Mutations at the interface of a nanobody and a bacterial DUF2249 protein

The starting design was a nanobody (VHH) modelled against a bacterial DUF2249 domain-containing protein. Residues are numbered sequentially along each chain, not by an antibody convention.

Target sequence: MAFLDNRGLEPPEPMMRVLEALARLGPEEELEVLNDRRPLFLYPILEERGYVHETTENPDGTVRIRIRRRQG

Starting nanobody sequence: QVQLVESGGGVVQAGGSLRLSCAASGSNSNALFMAWYRQAPGNVRRLVAAILRANGLTNYEDSVRGRFTISRDNAENTVSLQMNSLKPEDTAIYYCNVLSETVSGGSIFGSWGQGTQVTVSS

This is the structural model for those sequences.
């Protein structure tokens, strides 16, 4: 399990950090991301690259995204 | 590995238009995400508009929505920003940003242009 806290960061840094972490993510690992807002541009990139993702919105408006490779 | 050349900035009257252009060059580069940011004096750099290569999805800062249009030209590997109905608050240095992936390691990195000044006078 890897974790990124992207709160307080300005674009494009949150997306760059996620994409870099995914390049290093093991095939069985999950990446958990905490963002200030839903990362709308990230979602299509994840799907194109064979990742699945689930987003949970916190009461304060921040979001938690769990990302893993699609299982065959 | 990606080199960016920005053009199209200048001075224009309020209500006018400008078209910014950013040409990305470099061997083995494949732009994933192309964007324009701007920075007014004393402020942080903020996203203005972005476009994804894969599906052409665009997003805009609320203050420019409906006035600015981001587009790309796949044949020339160029991203453009058409800026219409310009206002004095659009005055800033505009920066092109490209996120690229290299073939050799699957690495992701961002490239920035040098910035082009846009000044809107009232």
């Amino acid at each position: 399990m890897a974790f990124l806290d992207n709160r307080g960061l300005e674009p494009p840094e949150p997306m760059m950090r996620v994409l870099e972490a995914l390049a290093r993510l093991g095939p069985e690992e999950e990446l958990e991301v905490l963002n200030d807002r839903r990362p709308l541009f990230l979602y299509p990139i994840l799907e194109e690259r064979g990742y699945v993702h689930e987003t949970t919105e916190n009461p304060d408006g921040t979001v938690r995204i769990r990302i893993r490779r699609r299982q065959g | 590995q990606v080199q960016l050349v920005e053009s199209g900035g200048g001075v224009v009257q309020a209500g006018g238009s400008l078209r910014l252009s950013c040409a990305a060059s470099g061997s083995n580069s494949n732009a994933l995400f192309m964007a324009w940011y701007r920075q007014a004096p004393g402020n942080v750099r903020r996203l203005v508009a972005a476009i994804l290569r894969a599906n052409g999805l665009t997003n805009y800062e609320d203050s420019v929505r409906g006035r600015f249009t981001i587009s790309r030209d796949n044949a020339e590997n160029t991203v453009s920003l058409q800026m219409n109905s310009l206002k004095p608050e659009d005055t800033a240095i505009y920066y092109c940003n490209v996120l690229s992936e290299t073939v050799s390691g699957g690495s992701i990195f961002g490239s920035w242009g040098q910035g082009t000044q846009v000044t809107v006078s009232s």

The nanobody sat against a largely helical, hydrophobic face of the target. Its Phe33 (CDR1) lay against target Met15 and Phe41, and its CDR2 residues Ala50, Leu52, Leu57 and Asn59 gathered around Phe41, with Leu52 also reaching Pro44 and Ile45. From CDR3, Leu99 met target Met16, Ile108 met Leu19 and Glu20, and Glu101 formed a salt bridge with Arg49. Framework residues Tyr37 and Trp112 rested on the target's loop prolines, Pro11 and Pro12 respectively.

All structures and outcomes described here were computed, not measured. Each mutant was made from, and compared with, the best design up to that point, termed the working design.

1. The effect of L32W/L57W on predicted binding was neutral. In CDR1, Leu32 had only grazed target Arg49, whereas tryptophan lay against Leu19, Ile45 and Arg49. In CDR2, Trp57 kept the contact with target Phe41 and added Pro44. The larger rings thus reached more of the target without a net benefit, and neither was retained.

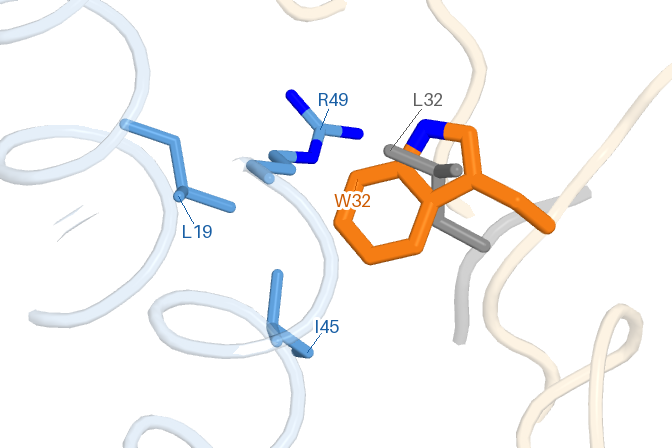
L32W beside target Leu19, Ile45 and Arg49, with the old side chain in gray, the new one in orange and target residues in blue. In every panel, a dashed line is a polar contact in that particular model; the description keeps to bonds found in a majority of the models.

2. Checked computationally, L32I/L52T looked like an upgrade and became the working design. Ile32 brushed target Leu19 as well as Arg49. The smaller, polar Thr52 gave up leucine's contacts with target Phe41, Pro44 and Ile45, while the nanobody's Ala54 gained one with Glu48. Less bulk may have let CDR2 settle differently, but the gain could not be assigned to either mutation.

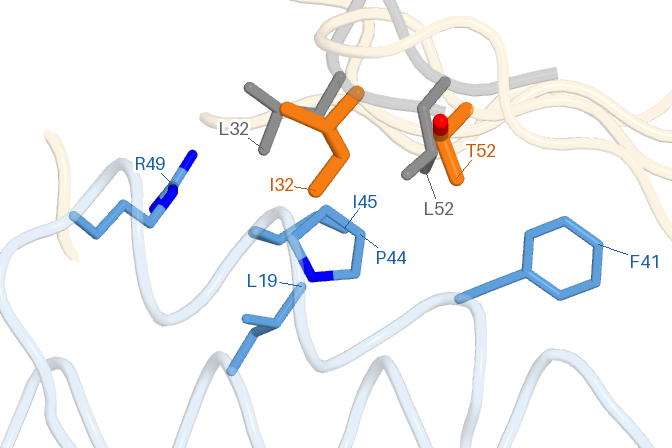
L52T and L32I with target Leu19, Phe41, Pro44, Ile45 and Arg49.

3. The T58H/N59F mutant was predicted to associate less readily than the working design and was discarded. In CDR2, Thr58 had made no stable contact with the target, while Asn59 had lain against Phe41. The mutant could not be placed reliably on the target, leaving no contacts from which to explain the decline.

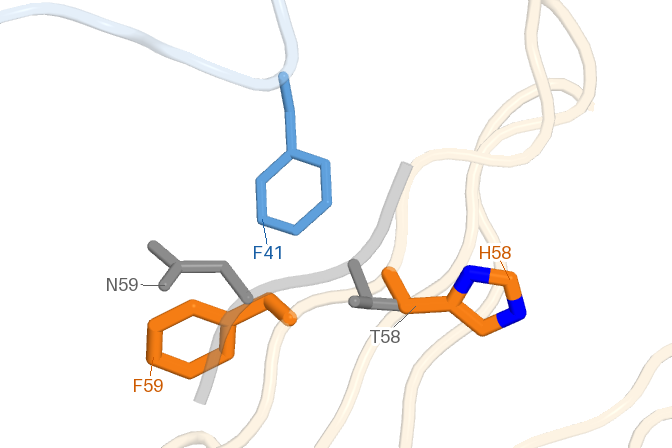
N59F and T58H near target Phe41.

4. For T58L, predicted affinity declined, and threonine was kept. The binding orientation was again uncertain, although the residue replaced had no lasting target contact. Since neither histidine nor leucine had fared well here, the β-branched, polar threonine may have supported the strand that presents its neighbours to the target.

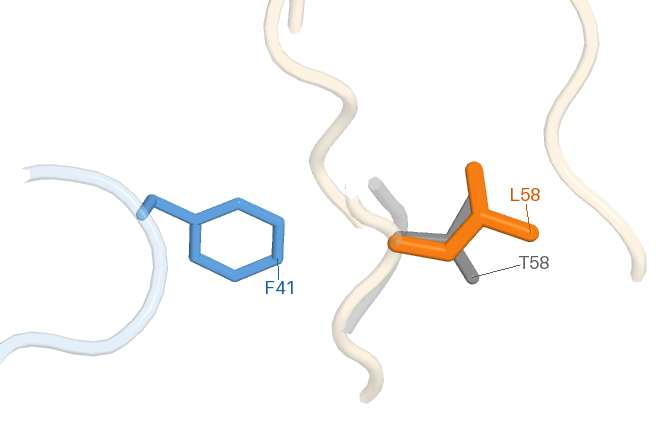
T58L near target Phe41, with the mutant laid onto the earlier design's pose.

5. G110S had a positive effect on modelled binding and was carried forward. Gly110, in CDR3, had scarcely reached target Met16, whereas serine rested against it. A small side chain plausibly filled space beside the methionine, and replacing glycine may also have steadied the loop.

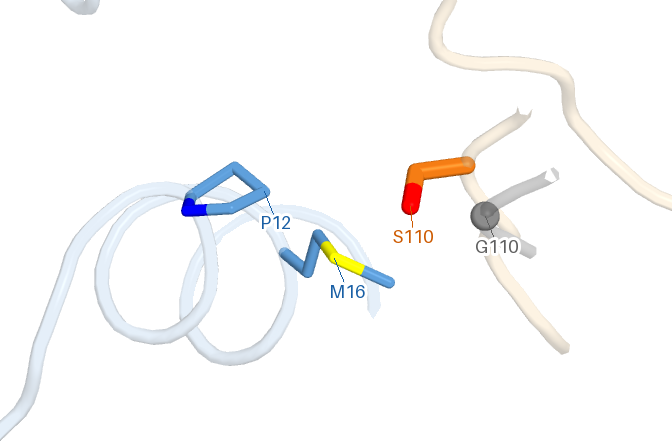
G110S with target Pro12 and Met16.

6. In the calculations, I108V appeared to make little difference and was not adopted. Shorter by one carbon, valine lost target Leu19 but kept the contacts with Met16 and Glu20, including a backbone hydrogen bond to Glu20. The reach of this CDR3 side chain to Leu19 therefore seemed dispensable.

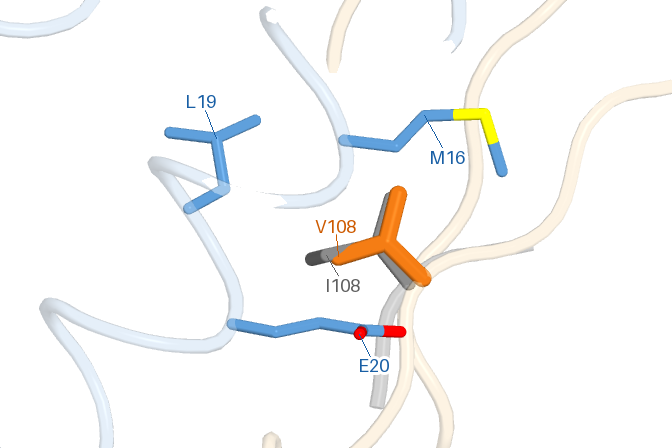
I108V with target Met16, Leu19 and Glu20.

7. The I32Q/S110W mutant was expected to bind far less readily, and it was rejected. Ile32 had lightly touched target Leu19 and Arg49, and Ser110 had sat against Met16, but no dependable complex emerged for the mutant. Tryptophan may have been too large for the space beside Met16, or glutamine too polar near Leu19; the two possibilities could not be separated.

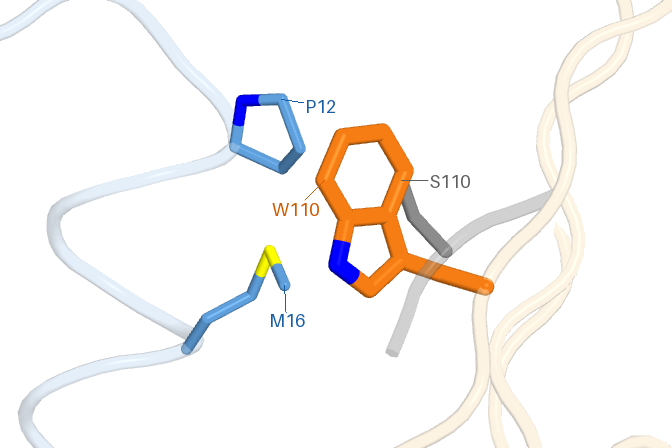
S110W near target Pro12 and Met16, with the mutant laid onto the earlier design's pose.

8. N59Y/S110M lowered the predicted affinity and was set aside. Tyr59 still met target Phe41 but lacked the hydrogen bond that asparagine had made to the Leu40 backbone. Met110 reached target Pro12 in addition to Met16, yet the nanobody's Leu99 lost Pro12 and its Ile108 lost the backbone hydrogen bond to Glu20. The longer side chain may have displaced CDR3, although the change at position 59 could equally have been responsible.

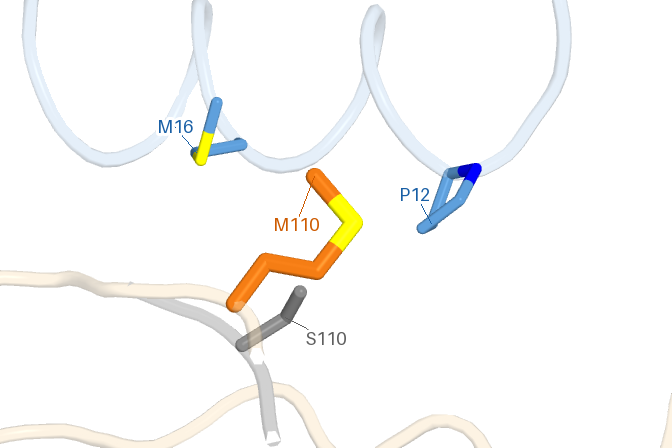
S110M with target Pro12 and Met16.

9. The computed effect of N55R/S107R on binding was positive, and both arginines entered the working design. In CDR2, Arg55 preserved asparagine's packing and backbone hydrogen bond with target Glu48, while nearby Leu57 gained contacts with Glu47 and Glu48. In CDR3, Arg107 only skimmed target Glu20, as serine had. Positive charge near these glutamates may have helped, but neither mutation was examined alone.

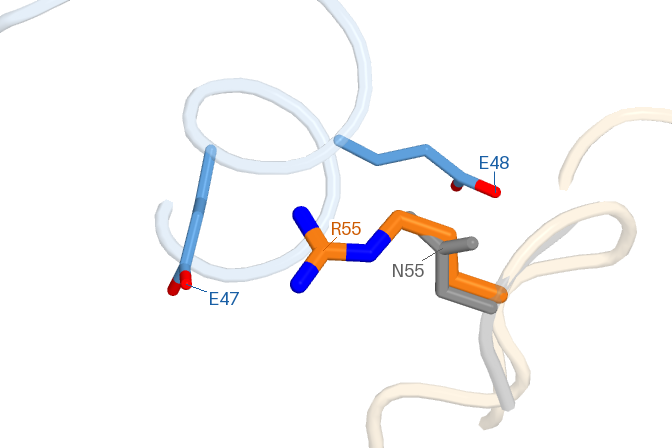
N55R with target Glu47 and Glu48.

10. When modelled, F33L looked like an upgrade and was retained. Leucine kept target Met15 and Ile45 but relinquished Phe41, which gained contacts with the nanobody's Ala35 and Tyr37, while framework Leu47 reached target Pro11. In exchange, Ala54 lost its packing and backbone hydrogen bond with target Glu48, and Leu57 lost Pro44. Removing the ring probably allowed the target's Phe41 to sit closer to the body of the nanobody.

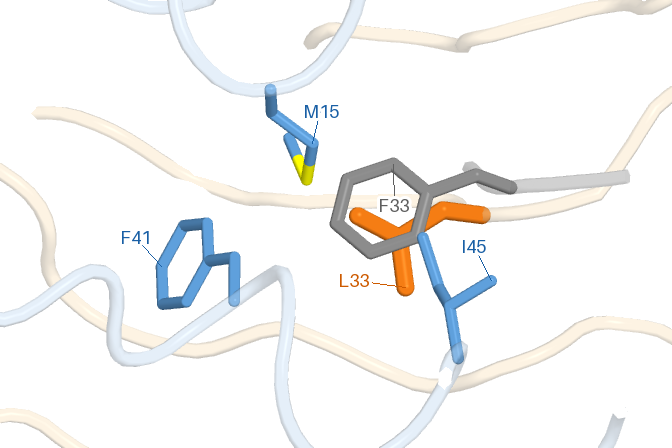
F33L with target Met15, Phe41 and Ile45.

11. The R55K/L99F/E101V mutant was predicted to associate much less readily and was dropped. Lys55 reproduced arginine's contacts with target Glu48, and Phe99 added Leu19 to the Pro12, Met15 and Met16 already met by leucine. Uncharged Val101, however, could not maintain the salt bridge with target Arg49. The nanobody's Leu47 also lost Pro11, and Arg107 lost a salt bridge that it made with Glu20 in the working design. Breaking the pairing with Arg49 was a plausible cause, though crowding by phenylalanine could not be excluded.

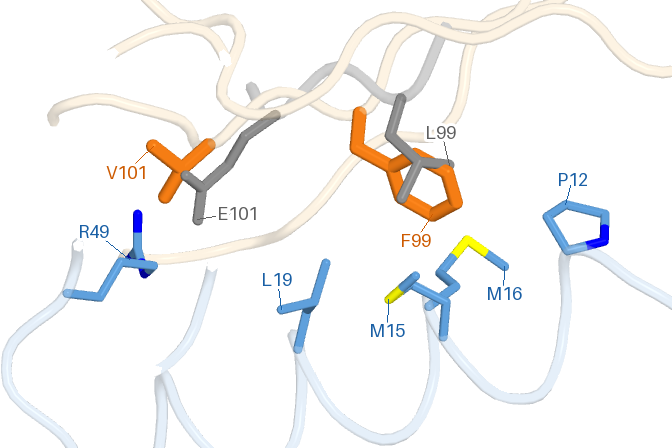
L99F and E101V with target Pro12, Met15, Met16, Leu19 and Arg49.

12. With L57R, expected affinity fell below that of the working design, so leucine stayed. Leu57 had lain along target Glu47 and Glu48, whereas arginine formed a salt bridge with Glu47 and touched Pro44. Elsewhere, the nanobody's Tyr37, Thr52 and Asn59 lost target Phe41, Ile45 and Pro44, respectively. The new charge pair apparently did not repay the loss of hydrophobic packing.

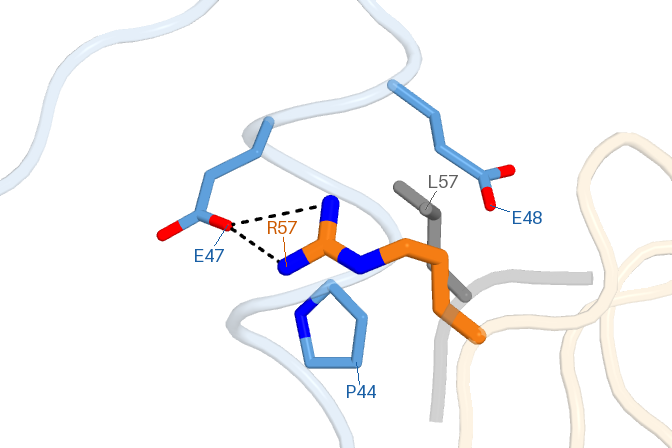
L57R with target Pro44, Glu47 and Glu48.

13. L99V/I108V had a neutral effect on predicted binding and was not taken forward. Val99 kept target Pro12 but fell short of Met15 and Met16, while Val108 retained all of isoleucine's contacts. The nanobody's Ser110 also lost Met16, and Arg107 lost its salt bridge with Glu20. The contacts did not explain why these losses cost so little.

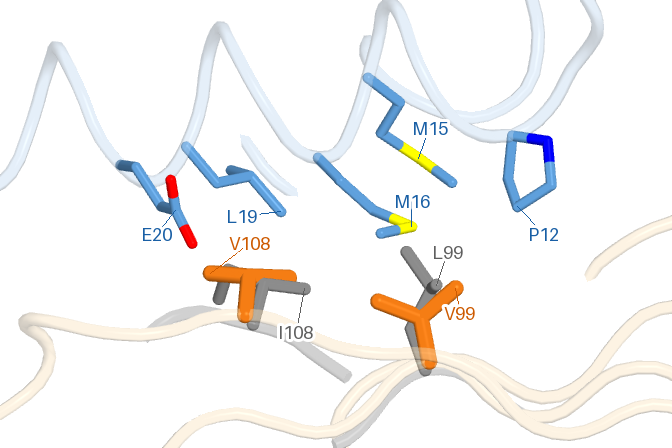
I108V and L99V with target Pro12, Met15, Met16, Leu19 and Glu20.

14. Assessed computationally, I32R/R55Y looked like a severe downgrade and was rejected. Ile32 had made glancing contacts with target Leu19, Glu48 and Arg49, whereas Arg32 brought a positive charge close to Arg49. Tyr55 kept the packing and backbone hydrogen bond with target Glu48 but carried no complementary charge, and Arg107 lost its salt bridge with Glu20. Repulsion from Arg49 was a likely contributor, although its share was not isolated.

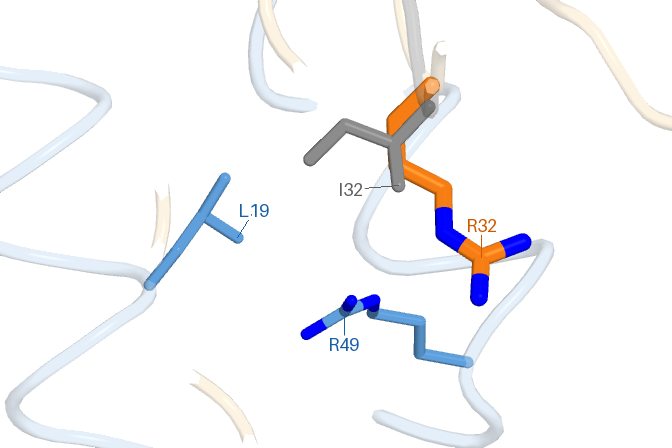
I32R with target Leu19 and Arg49.

15. The I108V mutant of the current working design was predicted to associate about as readily as its parent, which was kept. As in the sixth mutant, valine gave up target Leu19 while preserving Met16, Glu20 and the backbone hydrogen bond. Either branched hydrophobic residue seemed to suffice here.

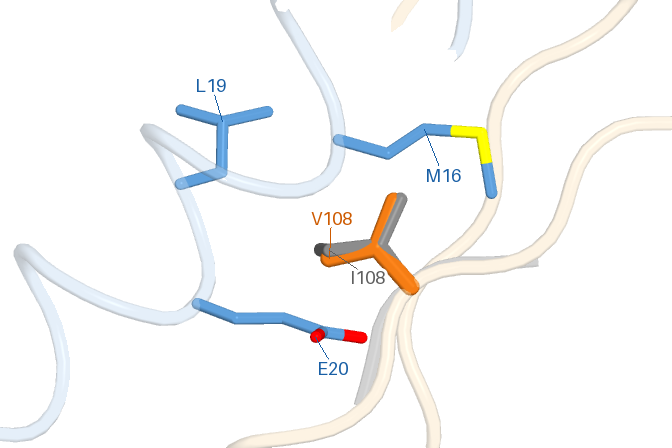
I108V beside target Met16, Leu19 and Glu20.

16. For S100R/V103P/I108V, predicted affinity improved, and all three mutations were adopted. CDR3 positions 100 and 103 had no persistent target contact before or after. Val108 again lost target Leu19, and Arg107 lost its salt bridge with Glu20. Because I108V alone had been neutral, the gain probably involved one or both of the other mutations. Proline may have stiffened the loop, or arginine altered its electrostatics, but the contacts offered no explanation.

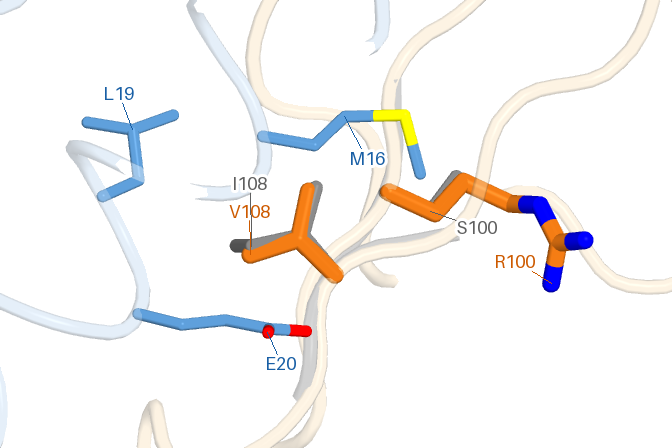
I108V and S100R with target Met16, Leu19 and Glu20.

17. The effect of I32S/R107K on modelled binding was negative, and neither mutation was kept. Ser32 still grazed target Arg49 but no longer reached Leu19, while Lys107 brushed Glu20 as arginine had. The nanobody's Ala54 regained target Glu48, but Leu47 lost Pro11. Losing hydrophobic character at position 32 may have mattered, consistent with the glutamine and arginine mutants, although each carried a second mutation.

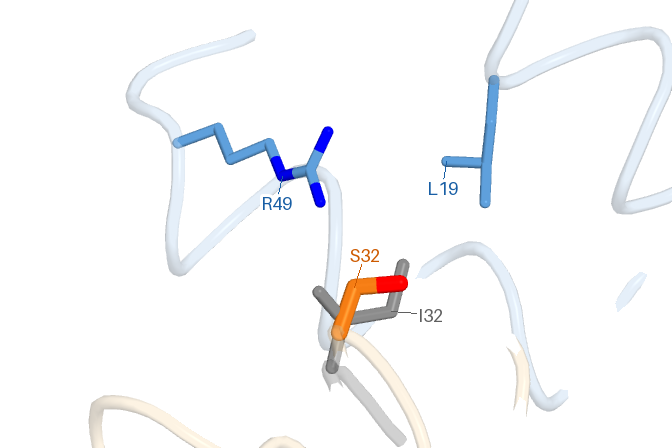
I32S with target Leu19 and Arg49.

The sixteenth mutant was the best design overall. It carried L32I/F33L/L52T/N55R/S100R/V103P/S107R/I108V/G110S, had a confidently modelled interface, and was predicted to bind far better than the starting design.

Final nanobody sequence: QVQLVESGGGVVQAGGSLRLSCAASGSNSNAILMAWYRQAPGNVRRLVAAITRARGLTNYEDSVRGRFTISRDNAENTVSLQMNSLKPEDTAIYYCNVLRETPSGGRVFSSWGQGTQVTVSS

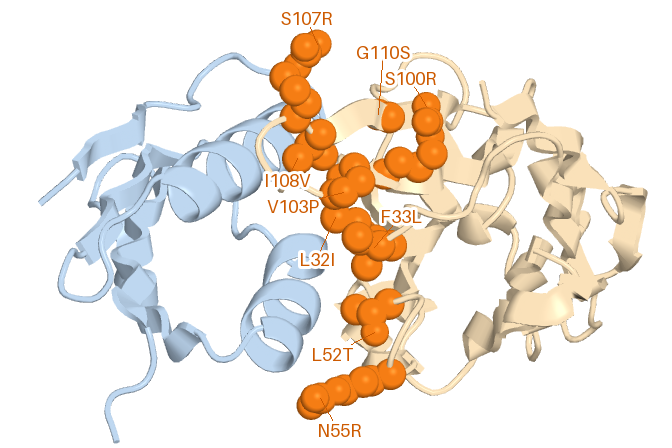
The final complex, with the target in pale blue, the nanobody in pale orange and side chains that differ from the start as orange spheres.

Taken together, the predictions favored close coverage of the target's hydrophobic face by side chains of modest size. In the final model, target Phe41 was surrounded by the nanobody's Ala35, Tyr37, Leu47 and Ala50, and leucine was preferred to phenylalanine at position 33, against Met15 and Ile45. Tyr37 and Leu47 also covered target Pro11, while Trp112 and Leu99 covered Pro12. Target Met16 was met by Leu99, Val108 and Ser110. Valine was tolerated at position 99, valine and isoleucine served equally at 108, and serine outperformed glycine at 110.

Around this core, the predictions favored complementary polar groups. An acidic residue at nanobody position 101 paired with target Arg49, and Asn59 hydrogen-bonded to the Leu40 backbone. Thr52, which had initially lacked stable contacts, finally lay against target Pro44 and Ile45 and hydrogen-bonded to Glu48, with Leu57 alongside Glu47 and Glu48. The backbones of residues 55 and 108 bonded to target Glu48 and Glu20, respectively, and the favored designs had arginine at 55 and 107, near those glutamates.

The clearest changes to avoid were leucine in place of Thr58 and arginine in place of Leu57, each unfavorable alone. Combined mutants argued more tentatively against polar or positive residues at 32, aromatic residues at 59, bulky residues at 110 and removal of the charge at 101. Extra contacts at a mutated position were not in themselves a sign of better predicted binding, particularly when packing was lost elsewhere.